A leucine, the first of an adjacent pair in a loop, lies where the heavy and light chains of an antibody Fv both meet the target, a winged helix-turn-helix domain-containing protein from Providencia. The surrounding site combines hydrophobic strand residues with loops bearing aspartates.

The target sequence is: MSKIQQVIFDDTILYDKESAKIINLLNTNEVATLTVPANECLSIVLKNSPEVTTQKQLFHEVWEAHGIPINSNTFYQNISIIRKAFKQLGYTPDVLITIPRRGIVISKNIDIKKVKNHHLSEKNHWQLSKNH

The starting Fv is: VH: DVQLQESGPSLVKPSQTLSLTCSVTGDSISRKAWSWIRKFPGNRLEYMGYVAANGNTYYNPSLKSRISITRDTSKNQYYLDLNSVTTEDTATYYCANFLGEYWGQGTLVTVSA VL: DIVLTQSPATLSVTPGNSVSLSCRASQSVDFFLHWYQQKSHESPRLLIKYASSRESGIPSRFSGSGSGTDFTLSINSVETEDFGMYFCQQNHGGSITFGGGTKLEIK

Predicted complex (target, then binder):
């Protein structure tokens, strides 16, 4: 089954799994890079949308299957990383909804579109810009 | 289905302000970016600007001292004001969403004395 | 500003033949390049977004390729309804510009 590679949120944010980047499509110099665990969490939640992705699935697939222990505090720090990255890019809706004791789901109020894969390379303009 | 429709005057005198309305149905304008584009005689397109979900605007630098794009989310409408027009502003004006997945029908505005 | 140069300005083709339309950017726009069609007396129509992603409802004979500064719109086996104007547009960085267009006409 094909994995999610690139996703557009409300026509304003592009997520690229391969590079772990989210990009403001209204100003493409504005980019946020996710940590490896946060990127994996987001990609799995997107793959399972609209179904809830359980905390157990995320703990296993992102950490435990790779021999890395995980706890709730570290898990929610990675969810916070995702939320902060979207806010940094001017995206004000909550992209992820936490369902207590069950897991994480993409908000139903967001228009999500899958797009054709594009490789983000060293030629990407924002890698050479001074946008911090 | 998302539909956009421009409305406003078809004739404007030089030095006046051109004011257009885009009415949007089938989607809320509050969460996305919405644009004005114009086509000059001779089939040349110009991206004029947009208003984003957070209320921020982008204006083409060639227009930025003359252009204002605003919205009224309660009416699901957004607006173009272009000040101090000249005959060079004669064009067909389109509203569209940010990437032009949906376009209005266009309205010809003639600037003439 | 990023200038998009489209070539040729006019392209004459017999229906059934294939064509390629060029869009060249004055500096890299990465993959933030889009293609539109505008037929006489119609509004523009989005064909290709992000260099190569065909918009829903667009026939598979349309395809886009390229990245950086050189982009191509290909129309495989041109049909009579394809004649009209074709524009590229970029939205890279804080800049949004259209190319000057290519007129596709019957030979």
């Amino acid at each position: 089954m094909s994995k999610i590679q690139q996703v557009i949120f409300d026509d304003t944010i592009l997520y690229d799994k391969e590079s772990a980047k989210i990009i403001n499509l209204l100003n493409t110099n504005e980019v946020a890079t996710l940590t490896v665990p946060a990127n994996e969490c987001l990609s799995i939640v997107l793959k399972n949308s609209p179904e809830v992705t359980t905390q157990k699935q995320l703990f296993h697939e992102v950490w435990e299957a790779h021999g890395i222990p995980i706890n709730s505090n570290t898990f929610y720090q990675n969810i916070s990383i995702i939320r902060k990255a979207f806010k940094q890019l001017g995206y004000t809706p909550d992209v992820l909804i936490t369902i207590p004791r069950r897991g994480i789901v993409i908000s139903k109020n967001i228009d999500i579109k899958k797009v054709k894969n594009h490789h983000l390379s060293e030629k990407n303009h924002w890698q050479l810009s001074k946008n911090h | 289905d998302v539909q956009l429709q421009e409305s406003g005057p078809s004739l404007v005198k030089p030095s006046q302000t051109l004011s257009l309305t885009c009415s949007v149905t089938g989607d809320s304008i509050s969460r996305k970016a919405w644009s004005w584009i114009r086509k000059f005689p001779g089939n040349r397109l110009e991206y004029m600007g947009y208003v984003a979900a957070n209320g921020n605007t982008y204006y083409n630098p060639s227009l930025k001292s003359r252009i204002s794009i605003t919205r009224d989310t309660s009416k699901n409408q957004y607006y173009l004001d272009l000040n101090s027009v000249t005959t060079e502003d004669t064009a067909t004006y389109y509203c569209a969403n940010f990437l032009g997945e949906y376009w209005g029908q266009g309205t010809l505005v003639t600037v003439s004395a | 500003d990023i200038v998009l140069t489209q070539s040729p300005a006019t392209l004459s083709v017999t229906p059934g033949n294939s064509v390629s339309l060029s869009c060249r950017a004055s500096q890299s726009v990465d993959f933030f390049l889009h293609w539109y069609q505008q037929k006489s007396h119609e509004s523009p129509r989005l064909l290709i977004k992000y260099a190569s992603s065909r918009e829903s409802g667009i026939p598979s004979r349309f395809s886009g390729s390229g990245s950086g500064t050189d982009f191509t719109l290909s129309i495989n086996s041109v049909e009579t309804e394809d004649f009209g104007m074709y524009f590229c547009q970029q939205n890279h960085g804080g800049s949004i510009t259209f190319g000057g267009g290519t007129k596709l006409e019957i030979k």

Binder residues carry the prefix H: or L: for the heavy or light chain, target residues carry none, and numbering is sequential along each chain. Each variant is built on the best design so far, called the parent sequence. All structures, and all gains, losses and neutral effects, are computational estimates rather than measurements.

## Variant 1

For the H:K32->R/L:F31->I/L:S52->K variant, predicted affinity relative to the parent sequence stays about level. In CDR-H1, H:K32 lies against D10 and D111 and forms salt bridges with D11 and D111, whereas arginine keeps only the bridge to D11. In CDR-L1, isoleucine exchanges the packing of L:F31 against L14, H118 and L120 for a graze of H118, while L:52 remains peripheral. The contacts do not explain why these losses cost so little. The parent sequence is retained.

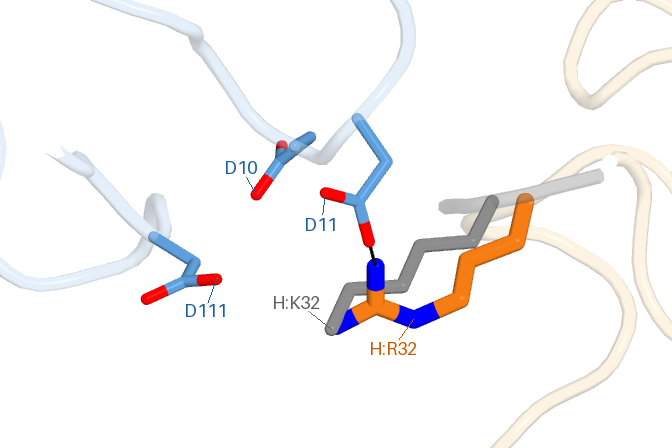
H:K32->R is shown near D10, D11 and D111, with the old side chain gray, the new one orange and target residues blue. These views use one predicted model apiece and draw its polar contacts as dashes; some don't hold up in repeat predictions, and the text doesn't count them.

## Variant 2

H:K32->R/H:F98->I/L:S53->A appears strongly detrimental to predicted binding and is not kept. In the parent sequence, H:F98 of CDR-H3 covers the leucine pair, L25 and L26, and L:S53 only brushes K116 and H118. The variant cannot be placed reliably on the target, so its contacts are unknown. Loss of the aromatic ring is a plausible cause, though not an isolated one.

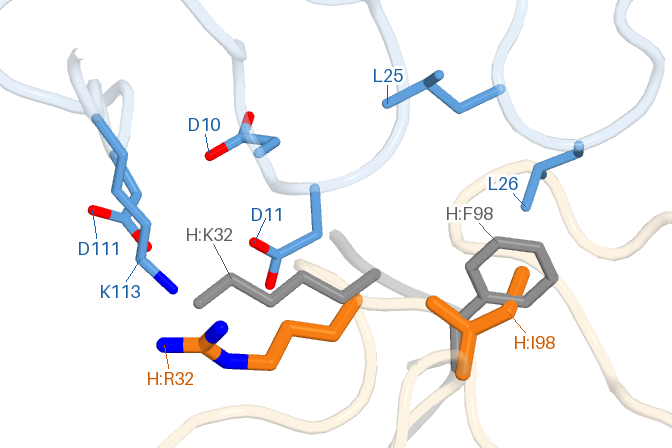
H:K32->R/H:F98->I is laid onto the parent pose, near D10, D11, L25, L26 and D111.

## Variant 3

The computed effect of L:F31->Y/L:F32->L/L:G93->S on binding is detrimental, and the parent sequence stands. Beforehand, L:F31 rests on L14, H118 and L120, L:F32 rests on I23, L25 and T28, and L:G93 makes a backbone hydrogen bond to T28. No dependable pose emerges afterwards. The fit around T28 may suffer, but no single replacement can be blamed.

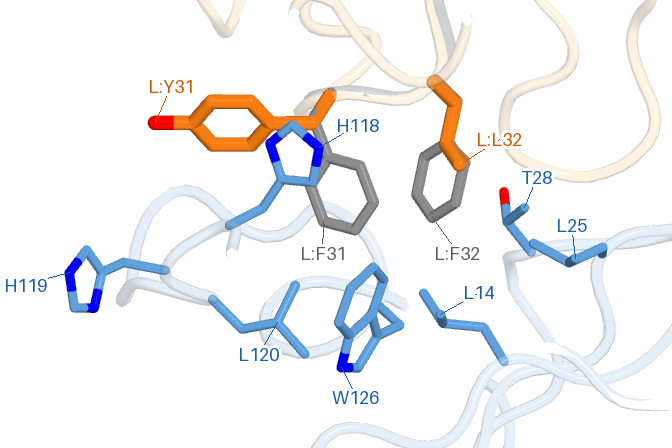
L:F31->Y/L:F32->L is superimposed on the parent pose, with L14, L25, T28 and H118.

## Variant 4

For the H:R31->F/L:G94->Q variant, we would expect much weaker binding than for the parent sequence, which is retained. H:R31 forms a salt bridge with D10 and a hydrogen bond to the N109 backbone, neither of which a phenyl ring can supply. L:G94 only skims N27, although glutamine could alter the shape of CDR-L3. Both explanations are tentative because the variant's placement is uncertain.

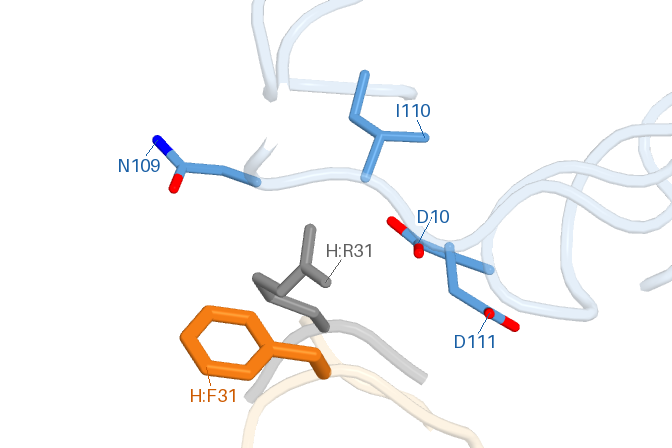
H:R31->F is shown with D10, N109, I110 and D111.

## Variant 5

For the H:F98->I/L:H92->I variant, modelled affinity falls sharply, and neither replacement is kept. Isoleucine replaces both the ring over L25 and L26 and the CDR-L3 histidine that hydrogen-bonds to T28. No reliable complex is obtained. As in variant 2, H:F98->I accompanies a large loss, but removing the polar partner of T28 could also matter.

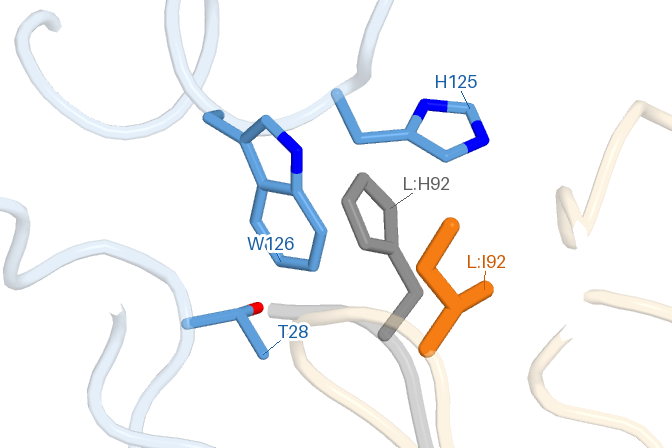
L:H92->I is shown with T28, H125 and W126.

## Variant 6

H:R31->F/H:Y50->M appears highly detrimental to computed binding and is discarded. The arginine facing D10 is again removed, now together with the CDR-H2 tyrosine that lies against L26 and hydrogen-bonds to its backbone. The new contacts cannot be established. Taken with variant 4, this suggests that H:R31 matters, although it is never replaced alone.

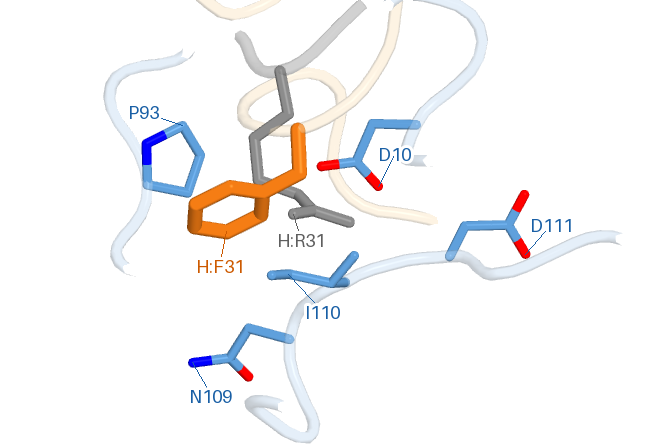
H:R31->F is drawn with D10, P93, N109 and D111.

## Variant 7

The predicted effect of L:S53->Y on binding is severely detrimental, so the parent sequence stands. This CDR-L2 serine makes only glancing contact with K116 and H118, yet tyrosine alone leaves the Fv without a well-defined pose. A reasonable inference is that the position has little room for a large side chain, however little its occupant touches.

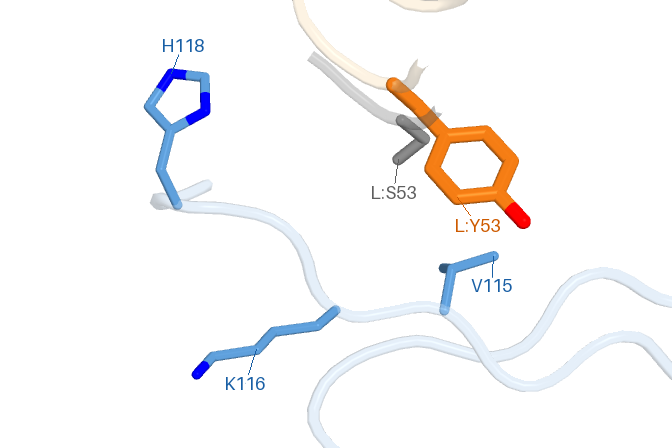
L:S53->Y is shown with V115, K116 and H118.

## Variant 8

For the L:F31->Y/L:S53->A variant, we would expect stronger binding than for the parent sequence. The pose shifts: L:Y31 keeps the packing against L14 but leaves H118 and L120, and L:A53 lightly touches V115 instead of K116 and H118. These contacts do not readily explain the gain or divide the credit. Each replacement also occurs in an earlier, unfavorable combination, which shows how little a grouped result says about its members. Both are carried forward.

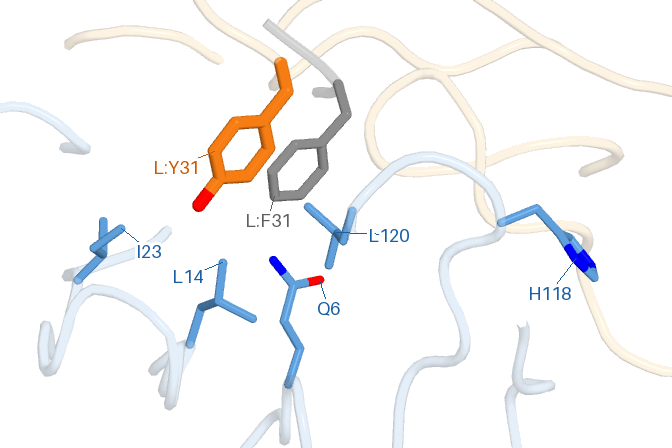
L:F31->Y is shown with L14, I23, H118 and L120.

## Variant 9

For the H:L99->T variant, predicted affinity rises greatly relative to the parent sequence. The CDR-H3 leucine has no persistent contact with the target, whereas threonine settles against D11. A small polar side chain is probably a better neighbor for this carboxylate. On the other chain, L:Y31 gains a hydrogen bond to D16, so some benefit may come from subtle adjustment across the interface. This variant becomes the parent sequence.

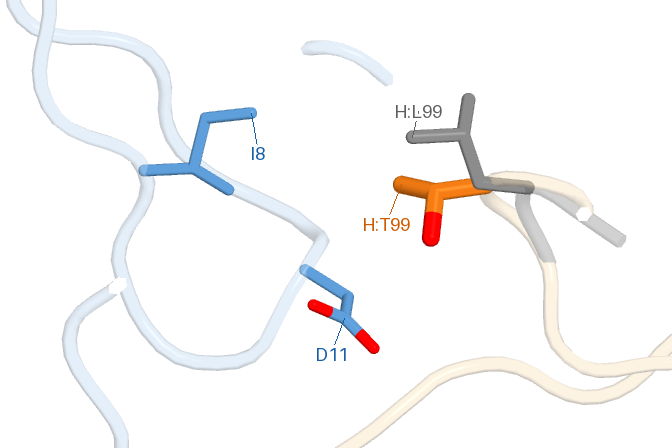
H:L99->T is shown with I8 and D11.

## Variant 10

H:F98->V appears detrimental to modelled binding and is not kept. Phenylalanine spans L25 and L26, but valine reaches only L26, and added packing of H:A33 against L26 does not compensate. This isolated replacement suggests that the position needs enough reach to cover both leucines, consistent with the earlier variants carrying isoleucine here.

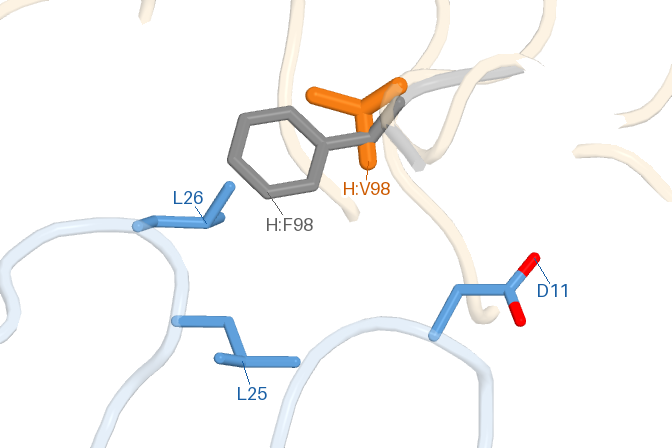
H:F98->V is shown with D11, L25 and L26.

## Variant 11

The computed effect of H:K32->Y/H:T99->M/H:E101->W on binding is unfavorable, leaving the parent sequence unchanged. At H:32, a hydrogen bond to D111 replaces the salt bridge. H:M99 stays against D11, adds a backbone hydrogen bond to it and reaches I8. H:W101 spreads over I8, D10, D11 and K113 but forfeits the glutamate's salt bridge to K113. The pose shifts, H:Y50 loses its hydrogen bond to L26, and L:Y31 leaves L14. The added packing apparently does not repay the lost charge pairs and the displacement.

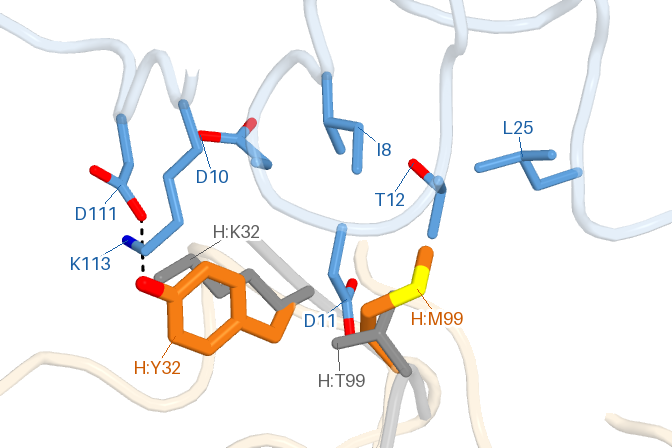
H:K32->Y/H:T99->M is shown with I8, D10, D11, D111 and K113.

## Variant 12

For the H:F98->L/H:T99->Y/H:E101->Y variant, we would expect far weaker binding than for the parent sequence, which is retained. Like valine, H:L98 keeps L26 but loses L25. H:Y99 still lies against D11, while H:Y101 merely grazes K113 in place of a salt bridge. In the altered pose, H:K32 no longer packs against D11 and L:Y31 loses its bond to D16. Remodelling CDR-H3 in this way seems to unsettle both chains.

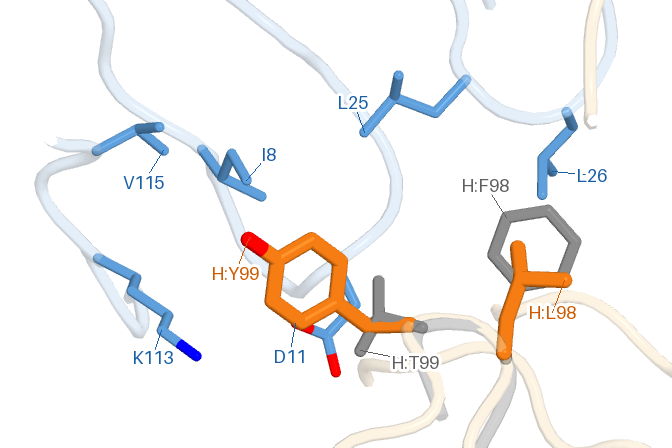
H:F98->L/H:T99->Y is shown with D11, L25, L26 and K113.

## Variant 13

For the H:Y50->W/H:F98->Y/L:S52->K variant, computed affinity rises relative to the parent sequence. H:Y98 preserves the ring over L25 and L26 and adds a hydrogen bond to the L25 backbone. H:W50 still covers L26, without the former bond to its backbone. L:K52 brushes N117 and H119 instead of H118, and L:F32 gains packing against L14. The bond from H:Y98 is an attractive explanation, but its contribution is not isolated. All three replacements are carried forward.

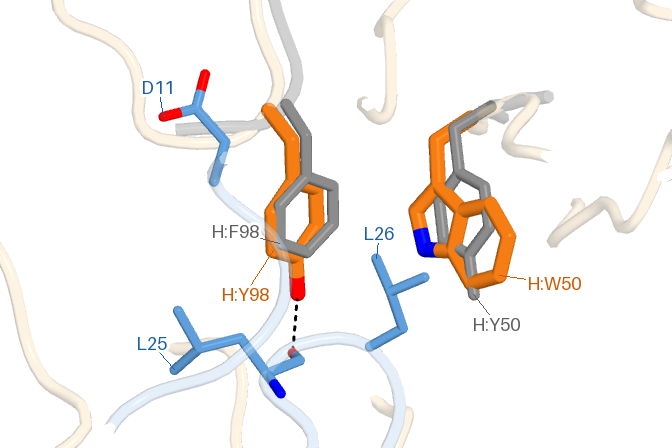
H:Y50->W/H:F98->Y is shown with D11, L25 and L26.

## Variant 14

H:K32->R appears detrimental to predicted binding and is not kept. Lysine fits against D10, D11 and D111 and pairs with D111. Arginine pairs with both D11 and D111, but packs only against D11 and approaches the positive K113. Its neighbor H:R31 also loses its packing and salt bridge with D10. The larger guanidinium group seems to disturb this network despite conserving charge. The neutral result of variant 1 suggests that the cost depends on the surrounding sequence.

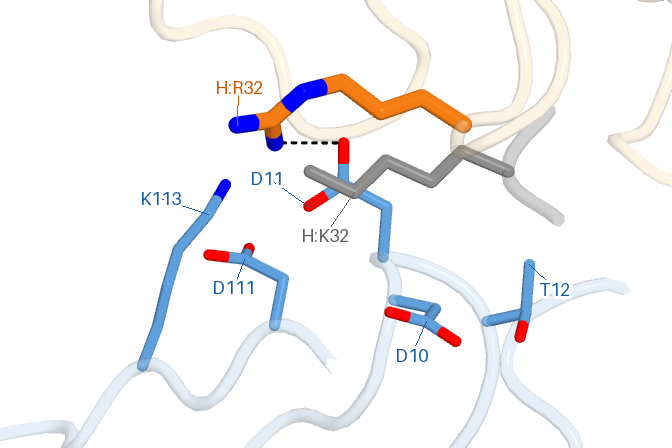
H:K32->R is shown with D10, D11, D111 and K113.

## Variant 15

The modelled effect of L:F32->H/L:A53->E on binding is strongly detrimental, and the parent sequence stands. L:F32 covers L14, I23, L25 and T28, whereas the more polar histidine retains only T28. At L:53, light contact moves from V115 and K116 to H118 and H119. The pose shifts and, although the heavy chain gains contacts including a salt bridge from H:K32 to D11, L:Y31 loses both L14 and D16. Uncovering the hydrophobic patch is a likely cause, and a larger residue at L:53 may contribute.

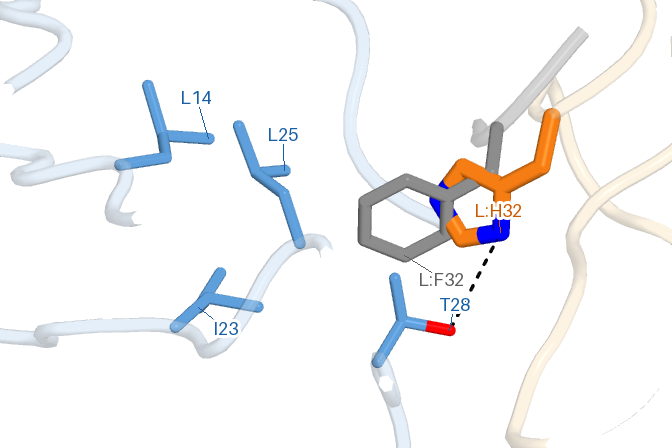
L:F32->H is shown with L14, I23, L25 and T28.

## Variant 16

For the H:K32->R/H:W50->Y/L:K52->T variant, we would expect much weaker binding than for the parent sequence, which is retained. Arginine repeats the pattern of variant 14, approaching K113 while H:R31 loses D10. H:Y50 lies against L26 as tryptophan does, without recovering its earlier backbone hydrogen bond, and L:T52 turns a slight contact with N117 into a hydrogen bond. Since the loss exceeds that from arginine alone, H:W50, L:K52 or both probably contribute, although the contacts do not show how.

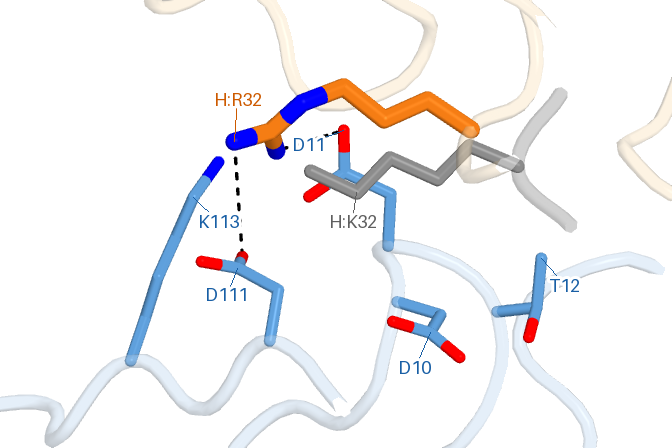
H:K32->R is drawn with D10, D11, T12, D111 and K113.

## The resulting design

The best design overall is variant 13: VH: DVQLQESGPSLVKPSQTLSLTCSVTGDSISRKAWSWIRKFPGNRLEYMGWVAANGNTYYNPSLKSRISITRDTSKNQYYLDLNSVTTEDTATYYCANYTGEYWGQGTLVTVSA VL: DIVLTQSPATLSVTPGNSVSLSCRASQSVDYFLHWYQQKSHESPRLLIKYAKARESGIPSRFSGSGSGTDFTLSINSVETEDFGMYFCQQNHGGSITFGGGTKLEIK

It carries H:Y50->W/H:F98->Y/H:L99->T/L:F31->Y/L:S52->K/L:S53->A, has a confidently modelled interface, and is predicted to bind far better than the starting Fv.

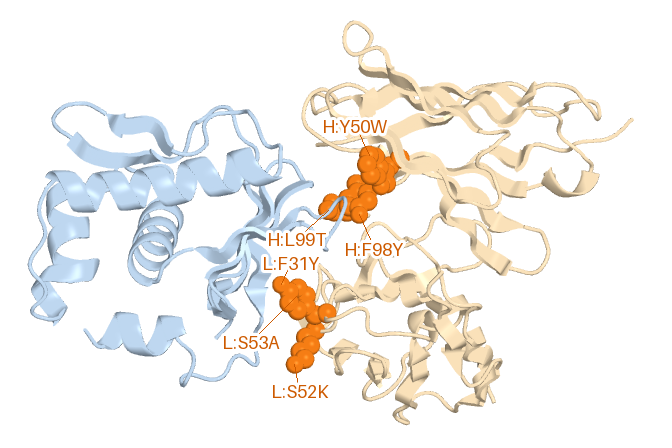
The whole final complex is shown with the target pale blue, the binder pale orange and side chains that differ from the start as orange spheres.

The predictions favor aromatic cover for the leucine pair and its neighbors: H:Y98 across L25 and L26, H:W50 on L26, L:F32 over L14, I23 and L25, and L:Y50 against I8, L25 and V115. Hydrogen bonds border this patch, from H:Y98 and L:N91 to the L25 backbone, L:H92 and L:G93 to T28, and L:Y31 to D16. At the charged region they favor complementary partners, with arginine at H:31 for D10, lysine at H:32 for D111 and glutamate at H:101 for K113, although the first and last are tested only in combination. The clearest single gain comes from a small polar residue, threonine, at H:99 beside D11.

The predictions disfavor aliphatic residues at H:98, arginine at H:32 and bulk at L:53, where alanine is accommodated. On the less direct evidence of grouped replacements, they also disfavor giving up the phenyl ring of L:F32 or trading salt bridges for large aromatic side chains.